User: My nanobody covers a surface of strands and adjoining loops on Cas6/Cse3/CasE, a type I-E CRISPR-associated protein from Actinomycetes.

Target: MKGKDMGSIYLVKYPMMVALQQVPDAQGSVSGKMDDPLFRHRAVMALFEDSDSANPRAQWNVLFRVEHLPGQPPFFLIQSSVAPVNLPEGAEMISRELPLVPEGTPVAFRIAINAVRRQNRDSGSDPRSNGGIKPVPFDGDEQAPESISRMTPWLQGKLAGGLSDLEIINHRREVLGTSRQGRKTSQRVVQVDKVDGAAIVADSAQLNKLILNGVGRAKSYGCGLLSVRQL

Starting nanobody: QVQLVESGGGLVQAGDSLRLSCAASGRLYIILITGWFRQAPGKERERVASIEIFDDIKDYADSVKGRFTISRDNAKRTLYLQMNTLKPEDTAVYYCAASAGDGPSYWGQGTQVTVSS

This is the structural model for those sequences.
Amino acid sequence: MKGKDMGSIYLVKYPMMVALQQVPDAQGSVSGKMDDPLFRHRAVMALFEDSDSANPRAQWNVLFRVEHLPGQPPFFLIQSSVAPVNLPEGAEMISRELPLVPEGTPVAFRIAINAVRRQNRDSGSDPRSNGGIKPVPFDGDEQAPESISRMTPWLQGKLAGGLSDLEIINHRREVLGTSRQGRKTSQRVVQVDKVDGAAIVADSAQLNKLILNGVGRAKSYGCGLLSVRQL
Amino acid sequence: QVQLVESGGGLVQAGDSLRLSCAASGRLYIILITGWFRQAPGKERERVASIEIFDDIKDYADSVKGRFTISRDNAKRTLYLQMNTLKPEDTAVYYCAASAGDGPSYWGQGTQVTVSS
Repeated sequence: MKGKDMGSIYLVKYPMMVALQQVPDAQGSVSGKMDDPLFRHRAVMALFEDSDSANPRAQWNVLFRVEHLPGQPPFFLIQSSVAPVNLPEGAEMISRELPLVPEGTPVAFRIAINAVRRQNRDSGSDPRSNGGIKPVPFDGDEQAPESISRMTPWLQGKLAGGLSDLEIINHRREVLGTSRQGRKTSQRVVQVDKVDGAAIVADSAQLNKLILNGVGRAKSYGCGLLSVRQL
Repeated sequence: QVQLVESGGGLVQAGDSLRLSCAASGRLYIILITGWFRQAPGKERERVASIEIFDDIKDYADSVKGRFTISRDNAKRTLYLQMNTLKPEDTAVYYCAASAGDGPSYWGQGTQVTVSS
């Protein structure tokens, strides 16, 4: 068990334009394809070997998000507990151990998360529709009932045990698999909330579990990867 | 109130080395310095080197691979670019950039590097 006992996670920076060249073409424009959740899933999983598991992503703790940084084309940041086997030219990889950041340490964090809620009791409409799934309201939203958690308390609940005293500093929402006019352009539609903030480490081991396992839904489509850095 | 200050540029001969620094000041506890960029006269700004904000994955333009090294000192909130074996085509104004994720991007005012033959 030598290599595995190092407790390594693998991190890959994978340019999306390179990924477009490596994955069988789907219909649509380049920008529409890059926003297709199914393309994203296929592109990321193509770096790993085939598996008999019903859920190889979970077996290997594969998590990712798409990054848009200044002066760079978009890229996948991919985390996994096993080494990729198909690392294309143009991708960069490192490995490292998950740090045990001490309890009480202030950190910056980033996460792309599927921030949705189930609407209770007022779903007299067809419960099989998406009418029962609603976005978590932004902080400061005055339209949603006061009983509904806004983004900061909602996210605090998702990160509970690992991080406390959350402060959201930047929050952007996008819906993948739709056009700018809201029309469905993919078989899969996924809301992605990109959040940057600050927090305090509540428990080092629980934080590392959140980082390794990911947070919330839609992990196959680029949600749930939590990154932290000491302040 | 975020300020990025580049330093370390100058006039050097081909084959020389320089080390650029980018220091962040102000209340910058979540903004992360992410990379070095350059703009030569009459050209578009181009990425020279980058370092992943939360992890230290490094990425270089092909024209500088093997000659330039990016590094970061998180405690000093400083990003470095070690430039070895400089060539006249490296002549440019060099900028650092910082990001608040999908929020605003911040750029320094730049430092001139001139490499004479």

Model: That surface mixes hydrophobic patches with charged side chains, many of them basic. All structures and outcomes here are predicted, not measured. Numbering runs sequentially along each chain, not by an antibody scheme. Mutations are always in the binder, and the residues they contact are the target's.

User: In CDR1, Y29 rests on I169, while G101 in CDR3 grazes H68, R110 and D196. Would Y29F+G101Y likely compromise the binder's hold?

Model: Yes, it likely would. Y101 lies against R65, R110 and K194 and hydrogen-bonds to the V66 backbone, but F29 has no steady partner, and binder I30 leaves I169. Accommodating the new tyrosine may displace CDR1. The start remains the working design.

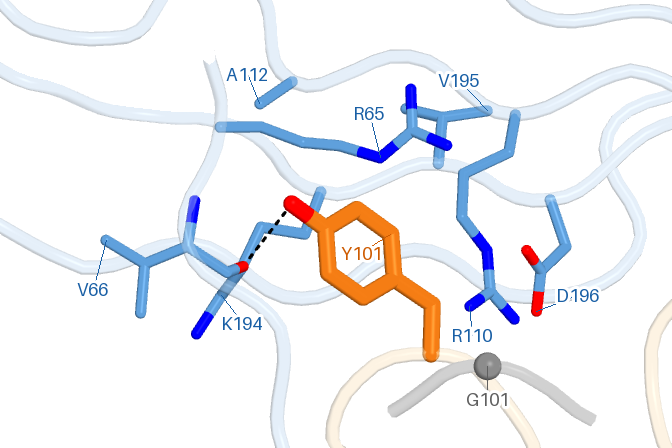
G101Y near target R65, R110 and K194, with the old residue gray, the new one orange and the target blue. These views use one predicted model apiece and draw its polar contacts as dashes; the text goes by what most predictions agree on, which may be fewer bonds.

User: D55 in CDR2 touches L11, and S99 in CDR3 touches P70. What would you expect from D55R+S99G?

Model: Expect much weaker binding, likely. This mutant cannot be placed reliably on the target, so there are no contacts to explain the loss.

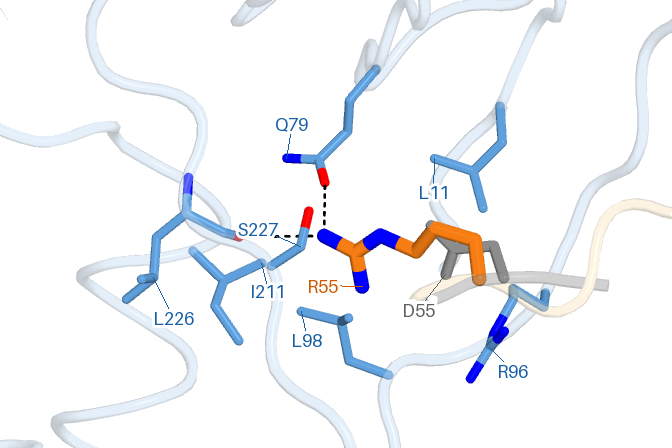
D55R with target L11, R96 and S227.

User: K58 in CDR2 only brushes E92. Can K58T be regarded as beneficial?

Model: No, it is predicted to be detrimental. T58 brushes E92 too, so local contacts offer no explanation, though binder N74 loses its hydrogen bond to R229.

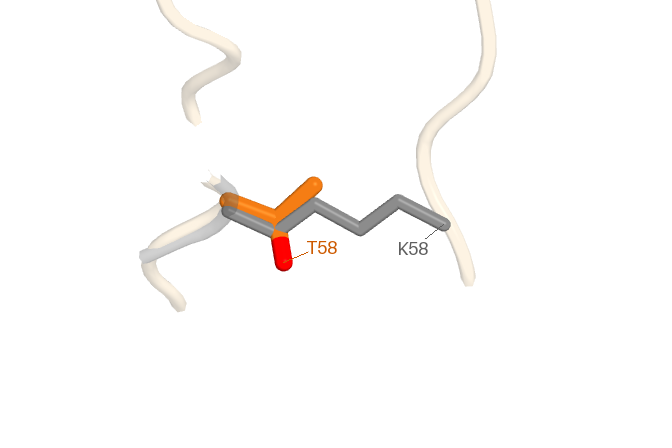
K58T, with no target residue close enough to draw.

User: L28 in CDR1 has no stable partner, and D55 sits against L11. Does L28T+D55Q compromise binding relative to the working design?

Model: No, it's a predicted improvement and becomes the working design. T28 stays unengaged, while Q55 keeps L11, adds L77 and hydrogen-bonds to R96. A longer, neutral amide probably suits this mix of leucines and arginine, although neither mutation is tested alone.

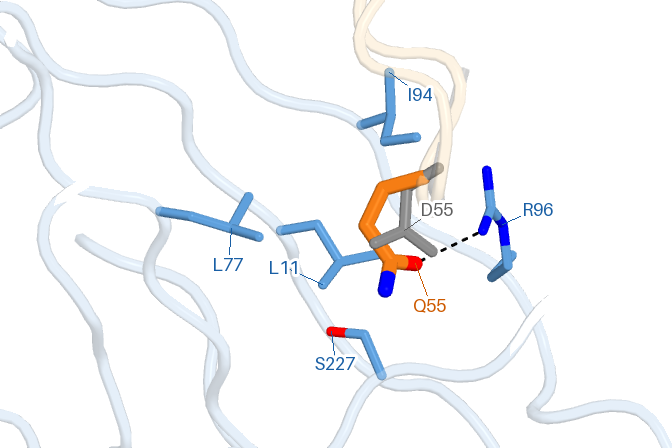
D55Q among target L11, L77 and R96.

User: D102 in CDR3 lies against R172 and K194, its backbone bonded to D196. Does D102S compromise recognition?

Model: No, modelled recognition is essentially unaffected, and D102 stays. Serine keeps the backbone bond and adds a hydrogen bond to D196, perhaps offsetting the lost packing.

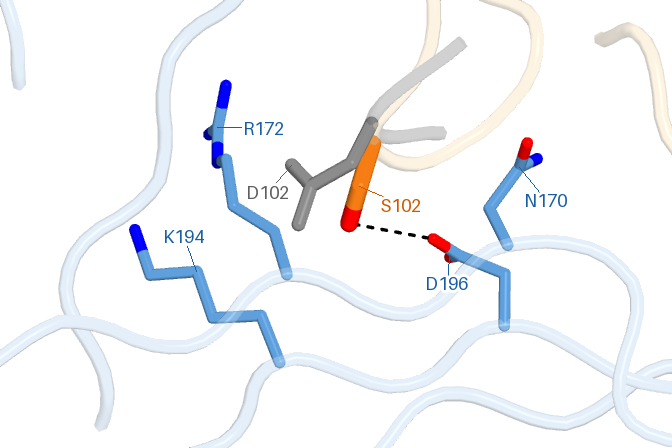
D102S beside target R172, K194 and D196.

User: Y29 touches I169. In CDR2, F54 covers F109, R110 and S227 through R229, while I57 nestles among L11, V12, K13, E92 and I94. Is Y29V+F54D+I57L a gain-of-affinity change?

Model: No, predicted affinity falls sharply. V29 moves to L231, D54 leaves its patch for L11 and a salt bridge with R96, and L57 loses V12 and K13. Replacing a broad ring with a small acid is a plausible cause, but the other mutations may contribute.

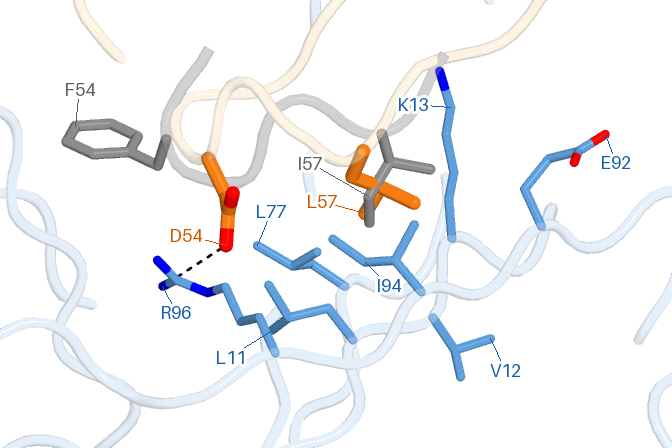
F54D+I57L near target L11, E92, I94 and R96.

User: L32 in CDR1 lacks a steady contact, D59 in CDR2 touches E92 and salt-bridges K13, and G101 skims R110, N170 and D196. Would L32W+D59W+G101R likely compromise the hold?

Model: Yes, the hold probably loosens. W32 reaches I169 and D196, W59 meets Q72, and R101 pairs with D196 but sits near the positive R110, R172 and K194. The binder shifts, possibly from added bulk and charge repulsion.

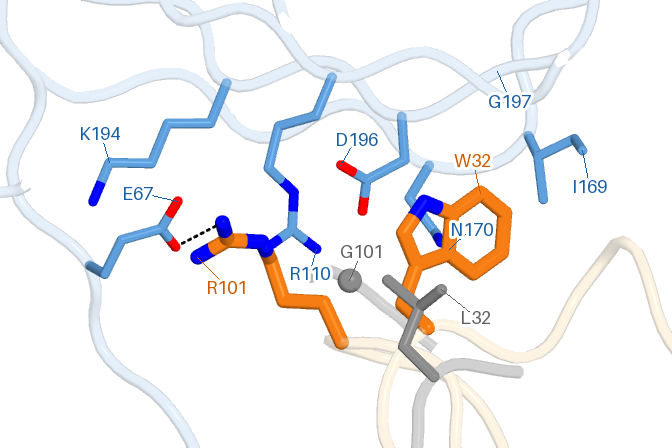
L32W+G101R with target R110, I169, K194 and D196.

User: I53 in CDR2 hardly reaches R229. What would you expect from I53P?

Model: Expect stronger binding, probably, so P53 joins the working design. It rests on L69, and binder D102 gains a salt bridge with K194. Proline restricts the backbone and may hold CDR2 in a shape that fits.

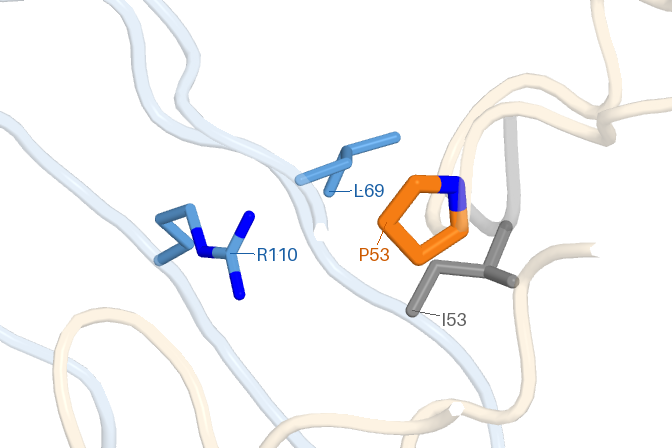
I53P near target L69 and R110.

User: I57 still sits among L11, V12, K13, E92 and I94. Can I57Y be regarded as beneficial for engagement?

Model: No, it is predicted to be highly detrimental. Tyrosine reaches L77 and hydrogen-bonds to the L11 backbone, but gives up packing against L11 and V12. The site seems to prefer isoleucine's compact shape, consistent with the earlier leucine mutant also losing V12.

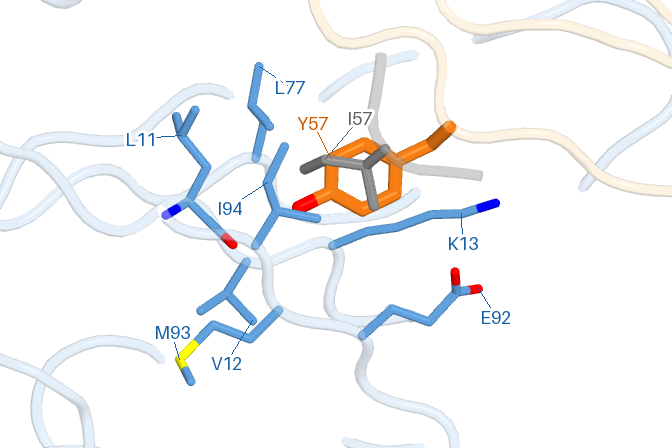
I57Y among target L11, V12, K13 and I94.

User: S50 in CDR2 hydrogen-bonds to K13 and Q72, P53 touches L69, and D102 salt-bridges R172 and K194. Does S50K+P53V+D102E compromise binding relative to the working design?

Model: Yes, severely, in the prediction. The binder shifts, with K50 bonding to the P70 backbone and V53 moving to R229. E102 keeps both salt bridges, so I suspect the lost proline or the lysine introduced near target K13, though neither is isolated.

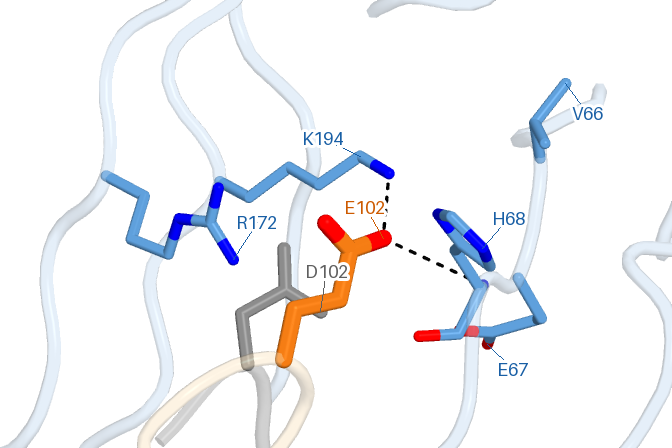
D102E beside target H68, R172 and K194.

User: In CDR3, the A100 backbone hydrogen-bonds to N170, which G103 grazes. Does A100T+G103T compromise recognition?

Model: Yes, computed recognition suffers greatly. T100 loses that bond, T103 finds no lasting partner, and binder D102 stops packing against K194. Branched side chains may distort this stretch of the loop.

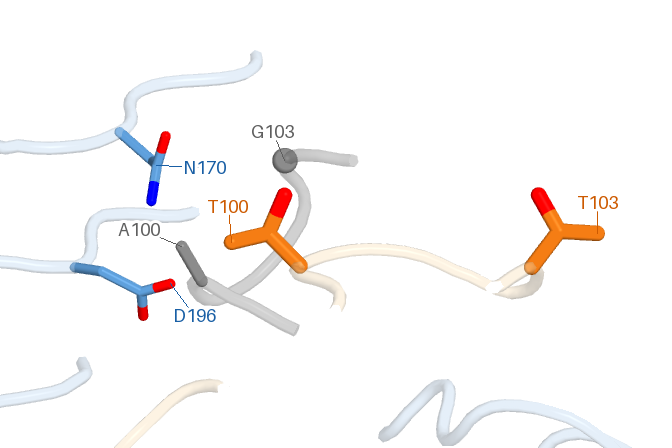
A100T+G103T near target N170 and D196.

User: Y29 now hydrogen-bonds to E167 and touches A198 and L231. S50 bonds to K13 and Q72, and F54 covers A108 through R110 and S227 through R229. Is Y29I+S50G+F54Y a gain-of-affinity change?

Model: Yes, predicted affinity improves, and this mutant becomes the working design. I29 lies against I169 and L231, G50 makes no steady contact, and Y54 keeps the ring's partners except A108. Hydrophobic packing by I29, with the aromatic anchor preserved, may outweigh the lost hydrogen bonds, but the credit cannot be divided.

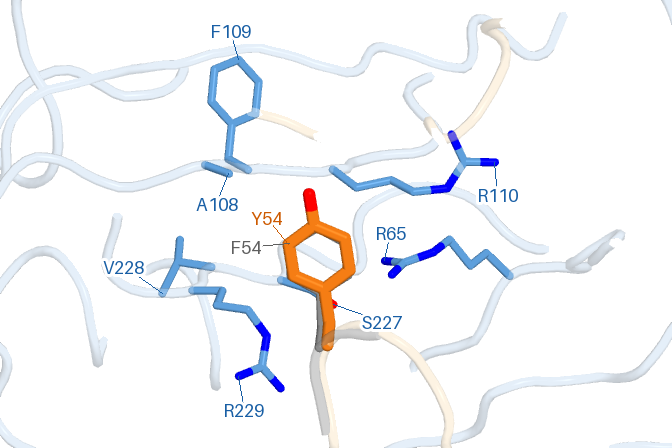
F54Y against target F109, R110, V228 and R229.

User: G103 lightly touches N170 and D196. Would G103F likely compromise the hold?

Model: Yes, it likely would. F103 settles on R172, while binder D102 loses its packing there and its backbone bond to D196. Together with the threonine mutant, this suggests the loop needs glycine's small size or flexibility.

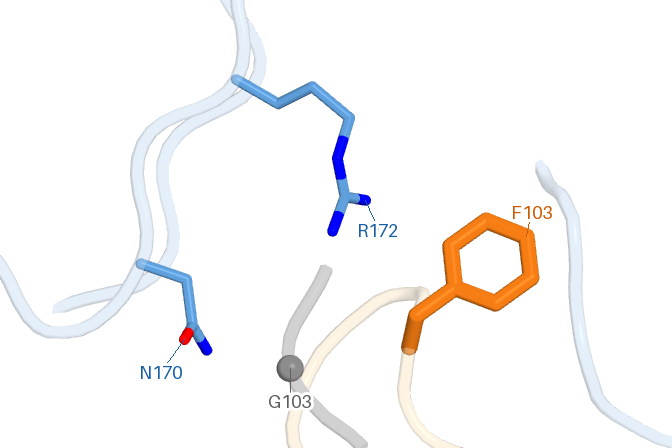
G103F beside target N170 and R172.

User: D59 salt-bridges K13, D102 salt-bridges R110 and R172 close to the acidic D196, and S105 in CDR3 touches P70. What would you expect from D59W+D102Y+S105F?

Model: Expect roughly unchanged binding, so the working design stays. W59 spreads over K13, L69, Q72 and F75, Y102 lies along R110 and K194 through D196, and F105 covers L69 and P70. The extra packing may only repay the lost salt bridges.

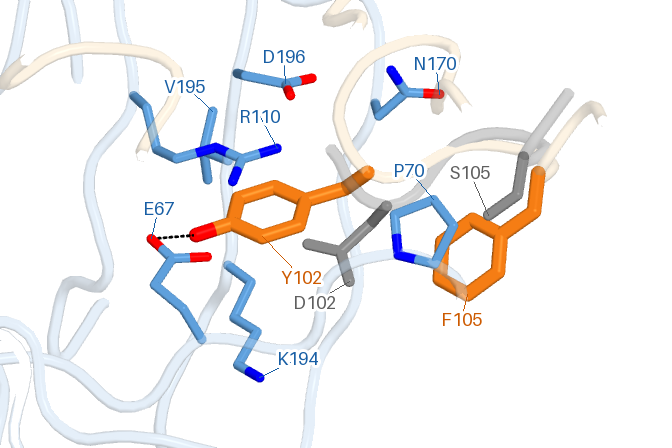
D102Y+S105F with target P70, R110, K194 and D196.

User: So D102 retains its bridges to R110 and R172. Can D102S be regarded as beneficial in this background?

Model: No, it is predicted to be inconsequential again and is not kept. S102 hydrogen-bonds to R110 and preserves the backbone bond to D196. Relief from repulsion by D196 may balance the lost attraction.

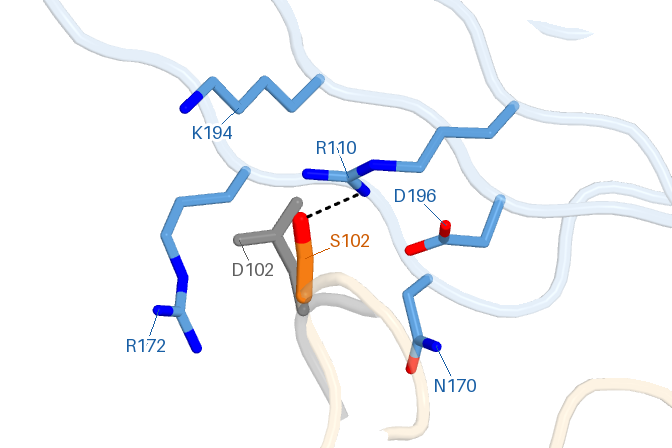
D102S near target R110, R172 and D196.

User: Which design comes out best overall?

Model: The one carrying L28T+Y29I+S50G+I53P+F54Y+D55Q. It is predicted to bind far better than the start, with a confidently modelled interface.

Final nanobody: QVQLVESGGGLVQAGDSLRLSCAASGRTIIILITGWFRQAPGKERERVAGIEPYQDIKDYADSVKGRFTISRDNAKRTLYLQMNTLKPEDTAVYYCAASAGDGPSYWGQGTQVTVSS

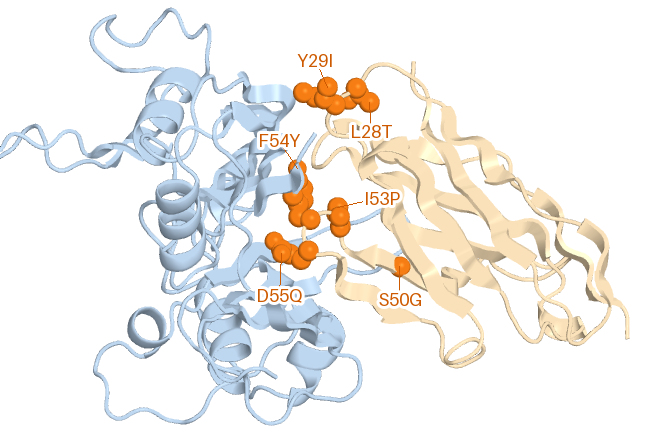
The final complex, with the target pale blue, the binder pale orange and the changed side chains as orange spheres.

User: What does this target want from a binder?

Model: The predictions favor an interface built around CDR2: proline at 53 against L69, an aromatic ring at 54 over F109, R110 and V228, a neutral amide at 55 reaching R96, and isoleucine at 57 beside L11, V12 and I94. Single mutations support the choices at 53 and 57, while the others come from combinations. Around this core, the binder's hydrophobic I29 and I30 cover target I169, and CDR3 and the framework cradle target P70 and G71.

Binder position 102 accepts aspartate or serine, and extra aromatic contact brings no automatic gain. The predictions argue against tyrosine at 57, threonine at 58 and enlarging G103. Less directly, they disfavor an acid at 54, bulk at 101 and new positive charges facing this arginine- and lysine-rich surface.